Target, a minor tail protein (possibly a single domain of it): MAEGWTKDPGAKLDYHFDWIRWLEAGESITTSTFEVTAGLTVENTENVATNTTVWLSGGQRGQAYTITNRVVTSAGRIDERSAILRVRDR

Starting antibody Fv: VH: EVQLQQSGAELVRAGSSVKMSCKASGYTITKYVMNWVKQRPGQGLEWIGYIDTYQGNAKYNEKFKGKTTLTVDKSSSTAYMQLRSLTSEDSAVYFCARLAFGNFPGADGYWGQGTTLTVSS VL: DIQMTQTTSSLSASLGDRVTISCRASQDINYNVNWYQQKPDGTVSLLIYYSDKLASGVPSRFSGSGSGTDYSLTISNLEQEDIATYFCQQSYPLYSTFGGGTKLEIK

The site lay on the target's strand residues Thr30, Thr33, Arg70, Val72, Thr73 and Gly76 through Glu80, together with its loop residues Glu24, Ala25, Glu27, Ser74 and Ala75. Numbering is sequential along each chain and follows no antibody scheme. All structures and outcomes here were computed, and none was measured in an experiment.

At the start, heavy Lys31 and Val33 in CDR-H1 formed backbone hydrogen bonds with target Ile78 and Gly76. Heavy Tyr54 and Gln55 in CDR-H2 lay against target Arg70, and heavy Phe101 and Phe104 in CDR-H3 met target Ala75. Light Tyr92 and Leu94 in CDR-L3 touched target Ser74 and Thr30, respectively.

The first variant changed heavy Tyr32 to Leu and light Leu94 to Ser, and predicted affinity fell. Heavy Leu32 still rested on target Arg77, but offered no aromatic face to its flat guanidinium group. The smaller light Ser94 hardly reached target Thr30. Either loss could have mattered, and the starting design remained the current lead.

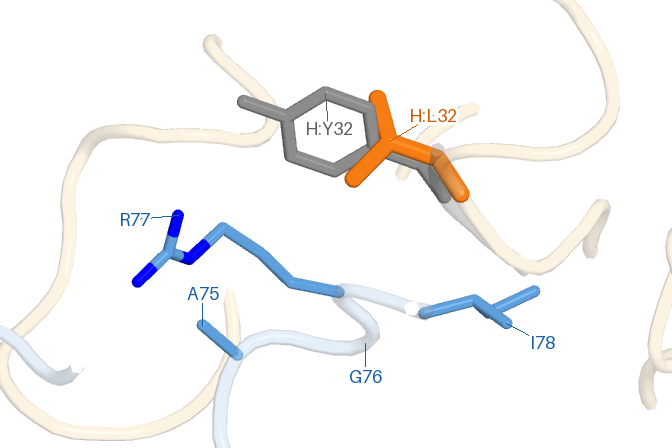
Heavy Tyr32 to Leu is shown near target Arg77, with the old side chain gray, the new one orange and target residues blue. Throughout, dashed lines are the polar contacts of just the one model drawn; a bond that most other predictions lack is treated as absent in the text.

Changing heavy Tyr32 to Trp and heavy Tyr54 to Phe raised predicted affinity. Trp32 kept the contact with target Arg77, where a broader ring may have suited the positive charge. Phe54 stayed against target Arg70 and Ile78 but lost the contact and hydrogen bond with Glu80, so that bond appeared dispensable. Both replacements were carried forward in the current lead.

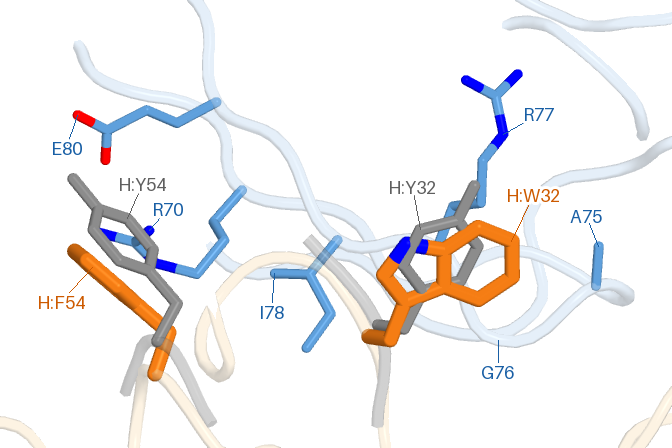
Heavy Tyr32 to Trp and Tyr54 to Phe appear with target Arg70, Arg77, Ile78 and Glu80.

With heavy Lys31 to Glu and heavy Asp52 to Tyr, predicted affinity fell sharply. Lys31 had formed a salt bridge with target Asp79, while Asp52 had only grazed target Val72 and Ile78. The variant could not be placed reliably on the target, so its contacts were unknown. Repulsion between heavy Glu31 and target Asp79 was plausible, as was crowding by the tyrosine.

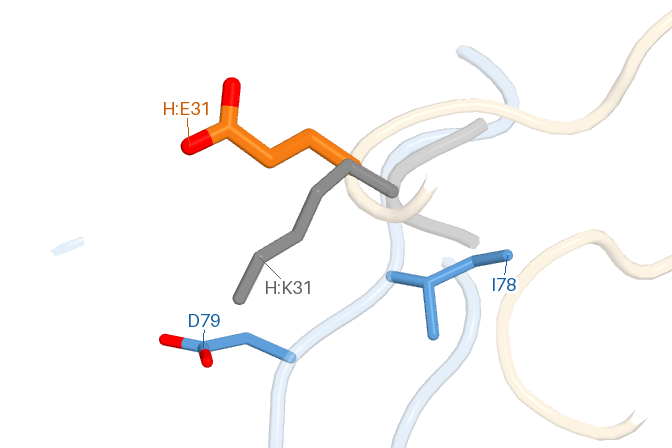
Heavy Lys31 to Glu is drawn beside target Ile78 and Asp79.

Heavy Asp52 to Asn, paired with heavy Thr53 to Ile, was expected to hurt greatly. Asn52 made fuller contact with target Ile78, and Ile53 remained at the fringe of that residue, as threonine had been. These contacts did not explain the loss, and the current lead stood.

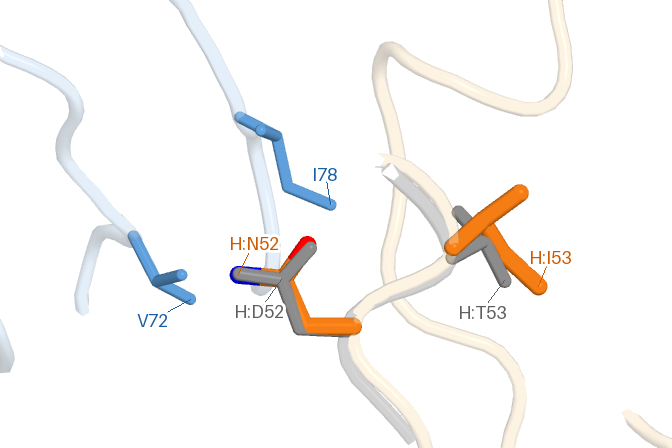
Heavy Asp52 to Asn and Thr53 to Ile are shown with target Val72 and Ile78.

The next variant combined heavy Phe54 to Leu with heavy Phe104 to Tyr, and predicted affinity rose greatly. Leu54 retained target Arg70 and Ile78 and also reached Glu80. Tyr104 sat among target Glu24, Glu27, Ala75 and Arg77 as phenylalanine had, and added a hydrogen bond to Arg77. A hydroxyl probably suited these charged surroundings, and the smaller leucine may have fitted more easily, but their contributions could not be separated. This variant became the current lead.

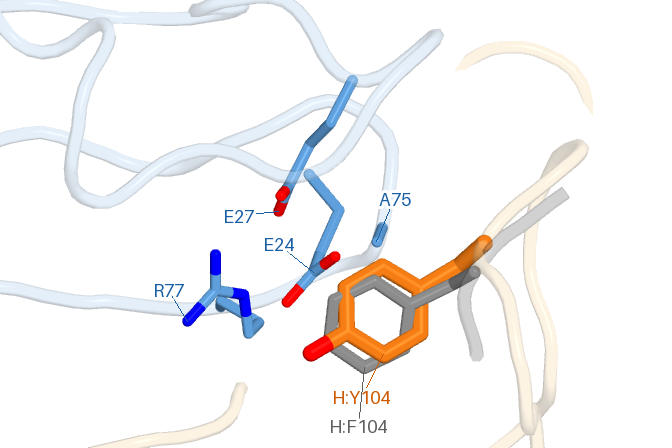
Heavy Phe104 to Tyr is seen among target Glu24, Glu27, Ala75 and Arg77.

Heavy Asp52 to Glu with heavy Tyr104 to His left predicted affinity about level. The longer Glu52 reached target Val72. His104 kept target Glu27 and Ala75 but lost Glu24 and Arg77, including the hydrogen bond. Elsewhere, light Tyr92 regained a contact with target Ser74 that the current lead lacked, and heavy Gln55 lost its hydrogen bond to target Thr33. Gains and losses may have cancelled, and neither replacement was kept.

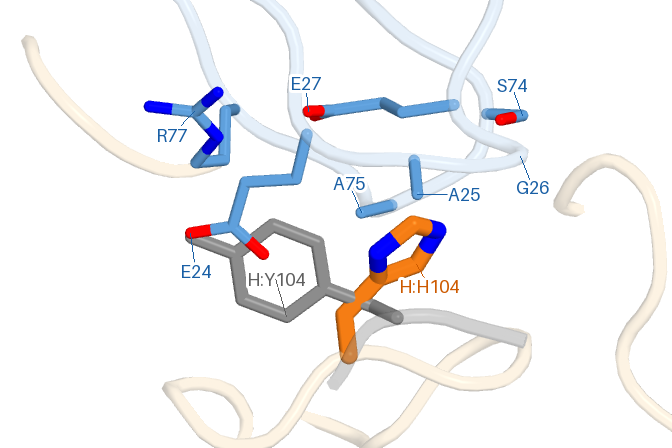
Heavy Tyr104 to His appears with target Glu24, Glu27, Ala75 and Arg77.

After the replacements heavy Lys31 to Ile and heavy Leu54 to Trp, predicted affinity fell steeply. Ile31 preserved the backbone bond to target Ile78 but had no charge to pair with Asp79. Trp54 kept leucine's partners and hydrogen-bonded to target Glu80, while heavy Trp32 gained contact with target Gly76. The missing salt bridge, the bulk at heavy position 54, or both apparently outweighed these additions.

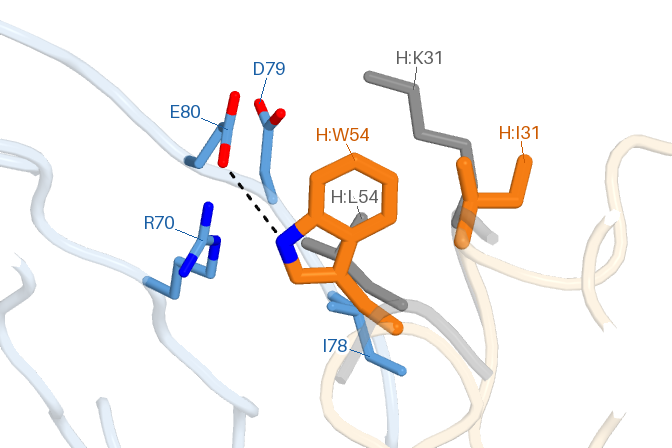
Heavy Lys31 to Ile and Leu54 to Trp are drawn with target Arg70, Ile78, Asp79 and Glu80.

Heavy Leu54 to Tyr and heavy Pro105 to Ile together brought a large fall in predicted affinity. Tyr54 restored its original hydrogen bond to target Glu80 and still lay against Arg70 and Ile78. Pro105 had rested on target Glu24, whereas Ile105 found no stable partner. Proline restricts the backbone, so its removal may also have loosened CDR-H3 next to heavy Tyr104.

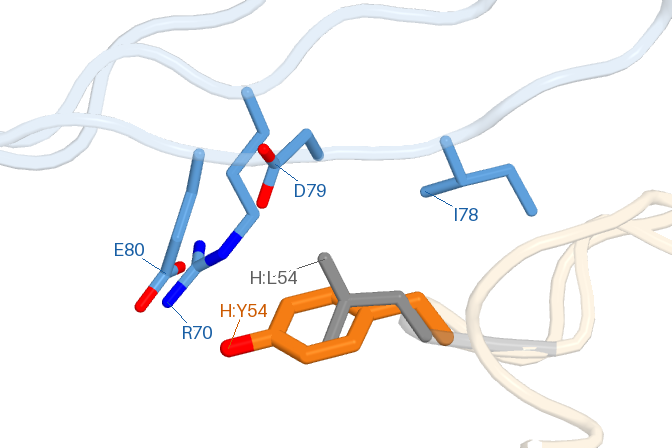
Heavy Leu54 to Tyr is shown beside target Arg70, Ile78 and Glu80.

A variant carrying heavy Lys31 to Ile and light Leu94 to Phe was expected to hurt. Heavy Ile31 again kept its backbone bond and lost the salt bridge to target Asp79, and heavy Trp32 again picked up target Gly76. Light Leu94 had touched target Thr30 and Ser74 in the current lead, but phenylalanine held neither. The fall was smaller than when Ile31 came with heavy Trp54, hinting that the tryptophan had carried its own cost.

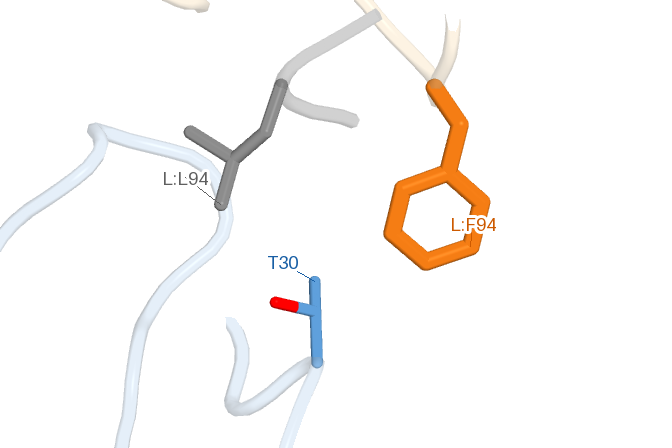
Light Leu94 to Phe is shown near target Thr30, with the old binder laid onto the new pose.

When heavy Asp52 to Val was joined by light Leu94 to Tyr, predicted affinity fell. Heavy Val52 made nonpolar contacts with target Val72 and Ile78, while light Tyr94 lost target Thr30 and only brushed Ser74. A rigid ring may have fitted poorly where leucine had sat, although removing the aspartate could also have contributed.

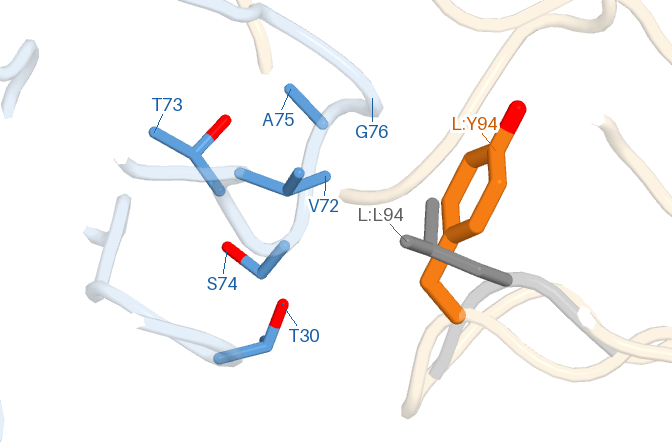
Light Leu94 to Tyr appears with target Thr30 and Val72 through Gly76.

Heavy Asp52 to Glu plus light Leu94 to Glu lowered predicted affinity. As before, heavy Glu52 reached target Val72 and the bond from heavy Gln55 to target Thr33 disappeared. Light Glu94 made no lasting contact, though light Pro93 now met target Ser74. Since Glu52 had been tolerated alongside heavy His104, suspicion fell on the loss of leucine's nonpolar contacts, but the differing partners left this uncertain.

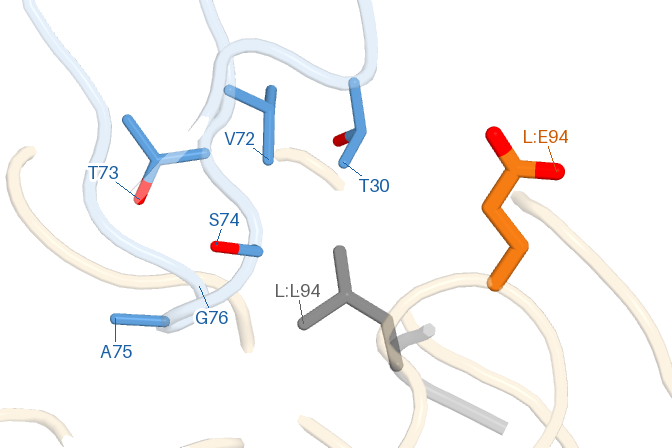
Light Leu94 to Glu is drawn near target Thr30 and Ser74.

Changing heavy Trp32 to Val and heavy Leu54 to His was expected to hurt severely. The short Val32 lost target Arg77 and only skimmed Gly76 and Ile78. His54 kept target Arg70 and Ile78 but lost Glu80. Heavy Phe54 had lacked that same contact in an improved variant, which made the uncovered arginine a likely cause, though histidine's polarity might also have counted.

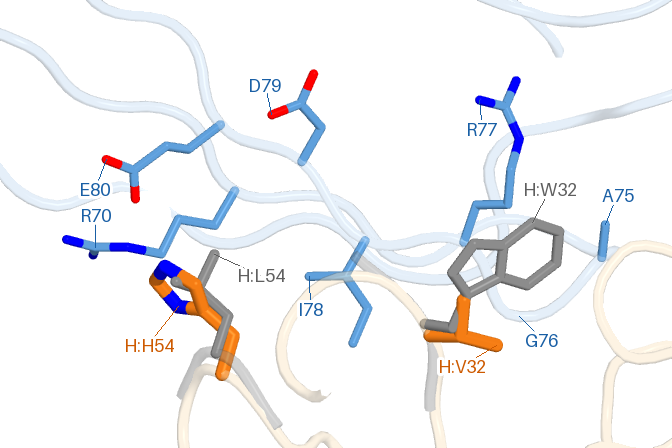
Heavy Trp32 to Val and Leu54 to His appear with target Arg70 and Ala75 through Glu80.

With heavy Trp32 to Asp and heavy Asp52 to Val, predicted affinity dropped far below that of the current lead. No dependable model of the complex emerged. Aspartate might have seemed a natural partner for target Arg77, but the result was consistent with that arginine preferring the broad ring it had lain against. Losing heavy Asp52 may also have disturbed CDR-H2.

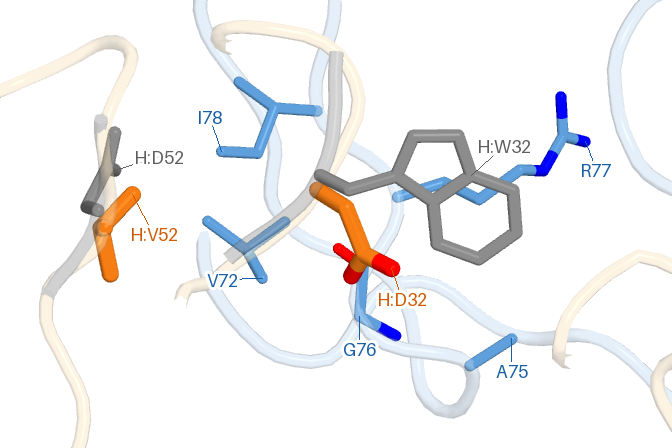
Heavy Trp32 to Asp and Asp52 to Val are shown near target Val72, Arg77 and Ile78, with the variant laid onto the earlier design's pose.

Heavy Leu54 to Pro with heavy Pro105 to Tyr made predicted affinity fall heavily. Pro54 held only target Ile78, giving up Arg70 and Glu80. Tyr105 lost proline's contact with target Glu24 and scarcely reached Ala25. Adding a proline to one loop and removing one from another could have altered the shapes of both.

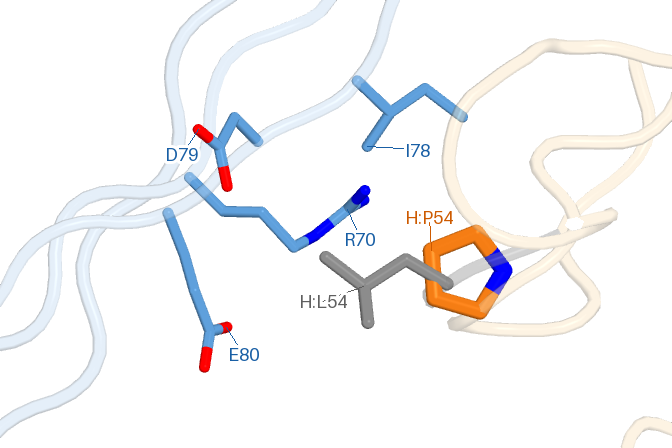
Heavy Leu54 to Pro is seen beside target Arg70, Ile78 and Glu80.

For heavy Val33 to Ile together with light Tyr92 to Gln, predicted affinity rose. Heavy Ile33 kept the backbone bond to target Gly76 and the contacts with Gly76 and Ile78, where its extra carbon may have filled space better. Light position 92 had no persistent contact before or after. Heavy Trp32 gained target Gly76 and light Pro93 gained target Ser74, while heavy Phe101 left target Ala75. This suggested a small resettling of the interface, to which either replacement could have contributed. Both were kept.

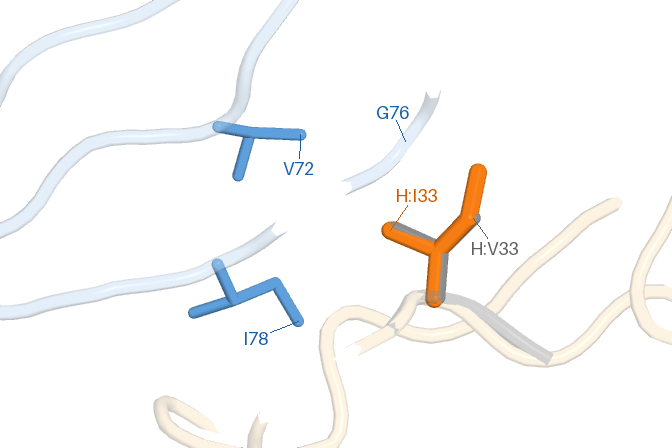
Heavy Val33 to Ile is drawn with target Val72, Gly76 and Ile78.

That variant was the best overall, with predicted affinity far above the start. It carried heavy Tyr32 to Trp, Val33 to Ile, Tyr54 to Leu and Phe104 to Tyr, along with light Tyr92 to Gln.

Final design: VH: EVQLQQSGAELVRAGSSVKMSCKASGYTITKWIMNWVKQRPGQGLEWIGYIDTLQGNAKYNEKFKGKTTLTVDKSSSTAYMQLRSLTSEDSAVYFCARLAFGNYPGADGYWGQGTTLTVSS VL: DIQMTQTTSSLSASLGDRVTISCRASQDINYNVNWYQQKPDGTVSLLIYYSDKLASGVPSRFSGSGSGTDYSLTISNLEQEDIATYFCQQSQPLYSTFGGGTKLEIK

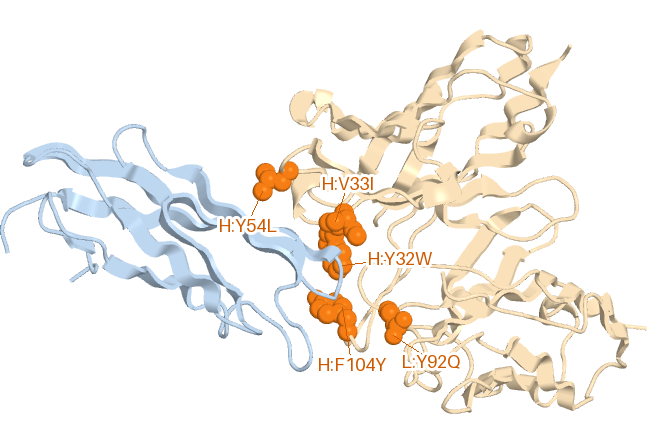
The whole final complex is shown with the target pale blue, the binder pale orange and side chains that differ from the start as orange spheres.

Because replacements came in pairs, the preferences at single positions remained inferences. The predictions favored a CDR-H1 bonded backbone to backbone with target Gly76 and Ile78, with a positive heavy Lys31 for target Asp79, a large aromatic at heavy 32 over target Arg77, and a branched nonpolar side chain at heavy 33. They also favored a medium nonpolar residue at heavy 54 across target Arg70, Ile78 and Glu80, and tyrosine at heavy 104 between the target's acidic loop and Arg77, although histidine was tolerated in one pairing. Heavy Gln55 bonded to target Thr33, while light Pro93 and Leu94 covered target Ser74 and Thr30.

The predictions disfavored variants that removed heavy Lys31 or Pro105, gave up the ring at heavy 32, or put a polar or aromatic residue in place of light Leu94. No variant replacing heavy Asp52 improved, despite its slight contact with the target, and large rings at heavy 54 brought no predicted gain over leucine even when they hydrogen-bonded to target Glu80.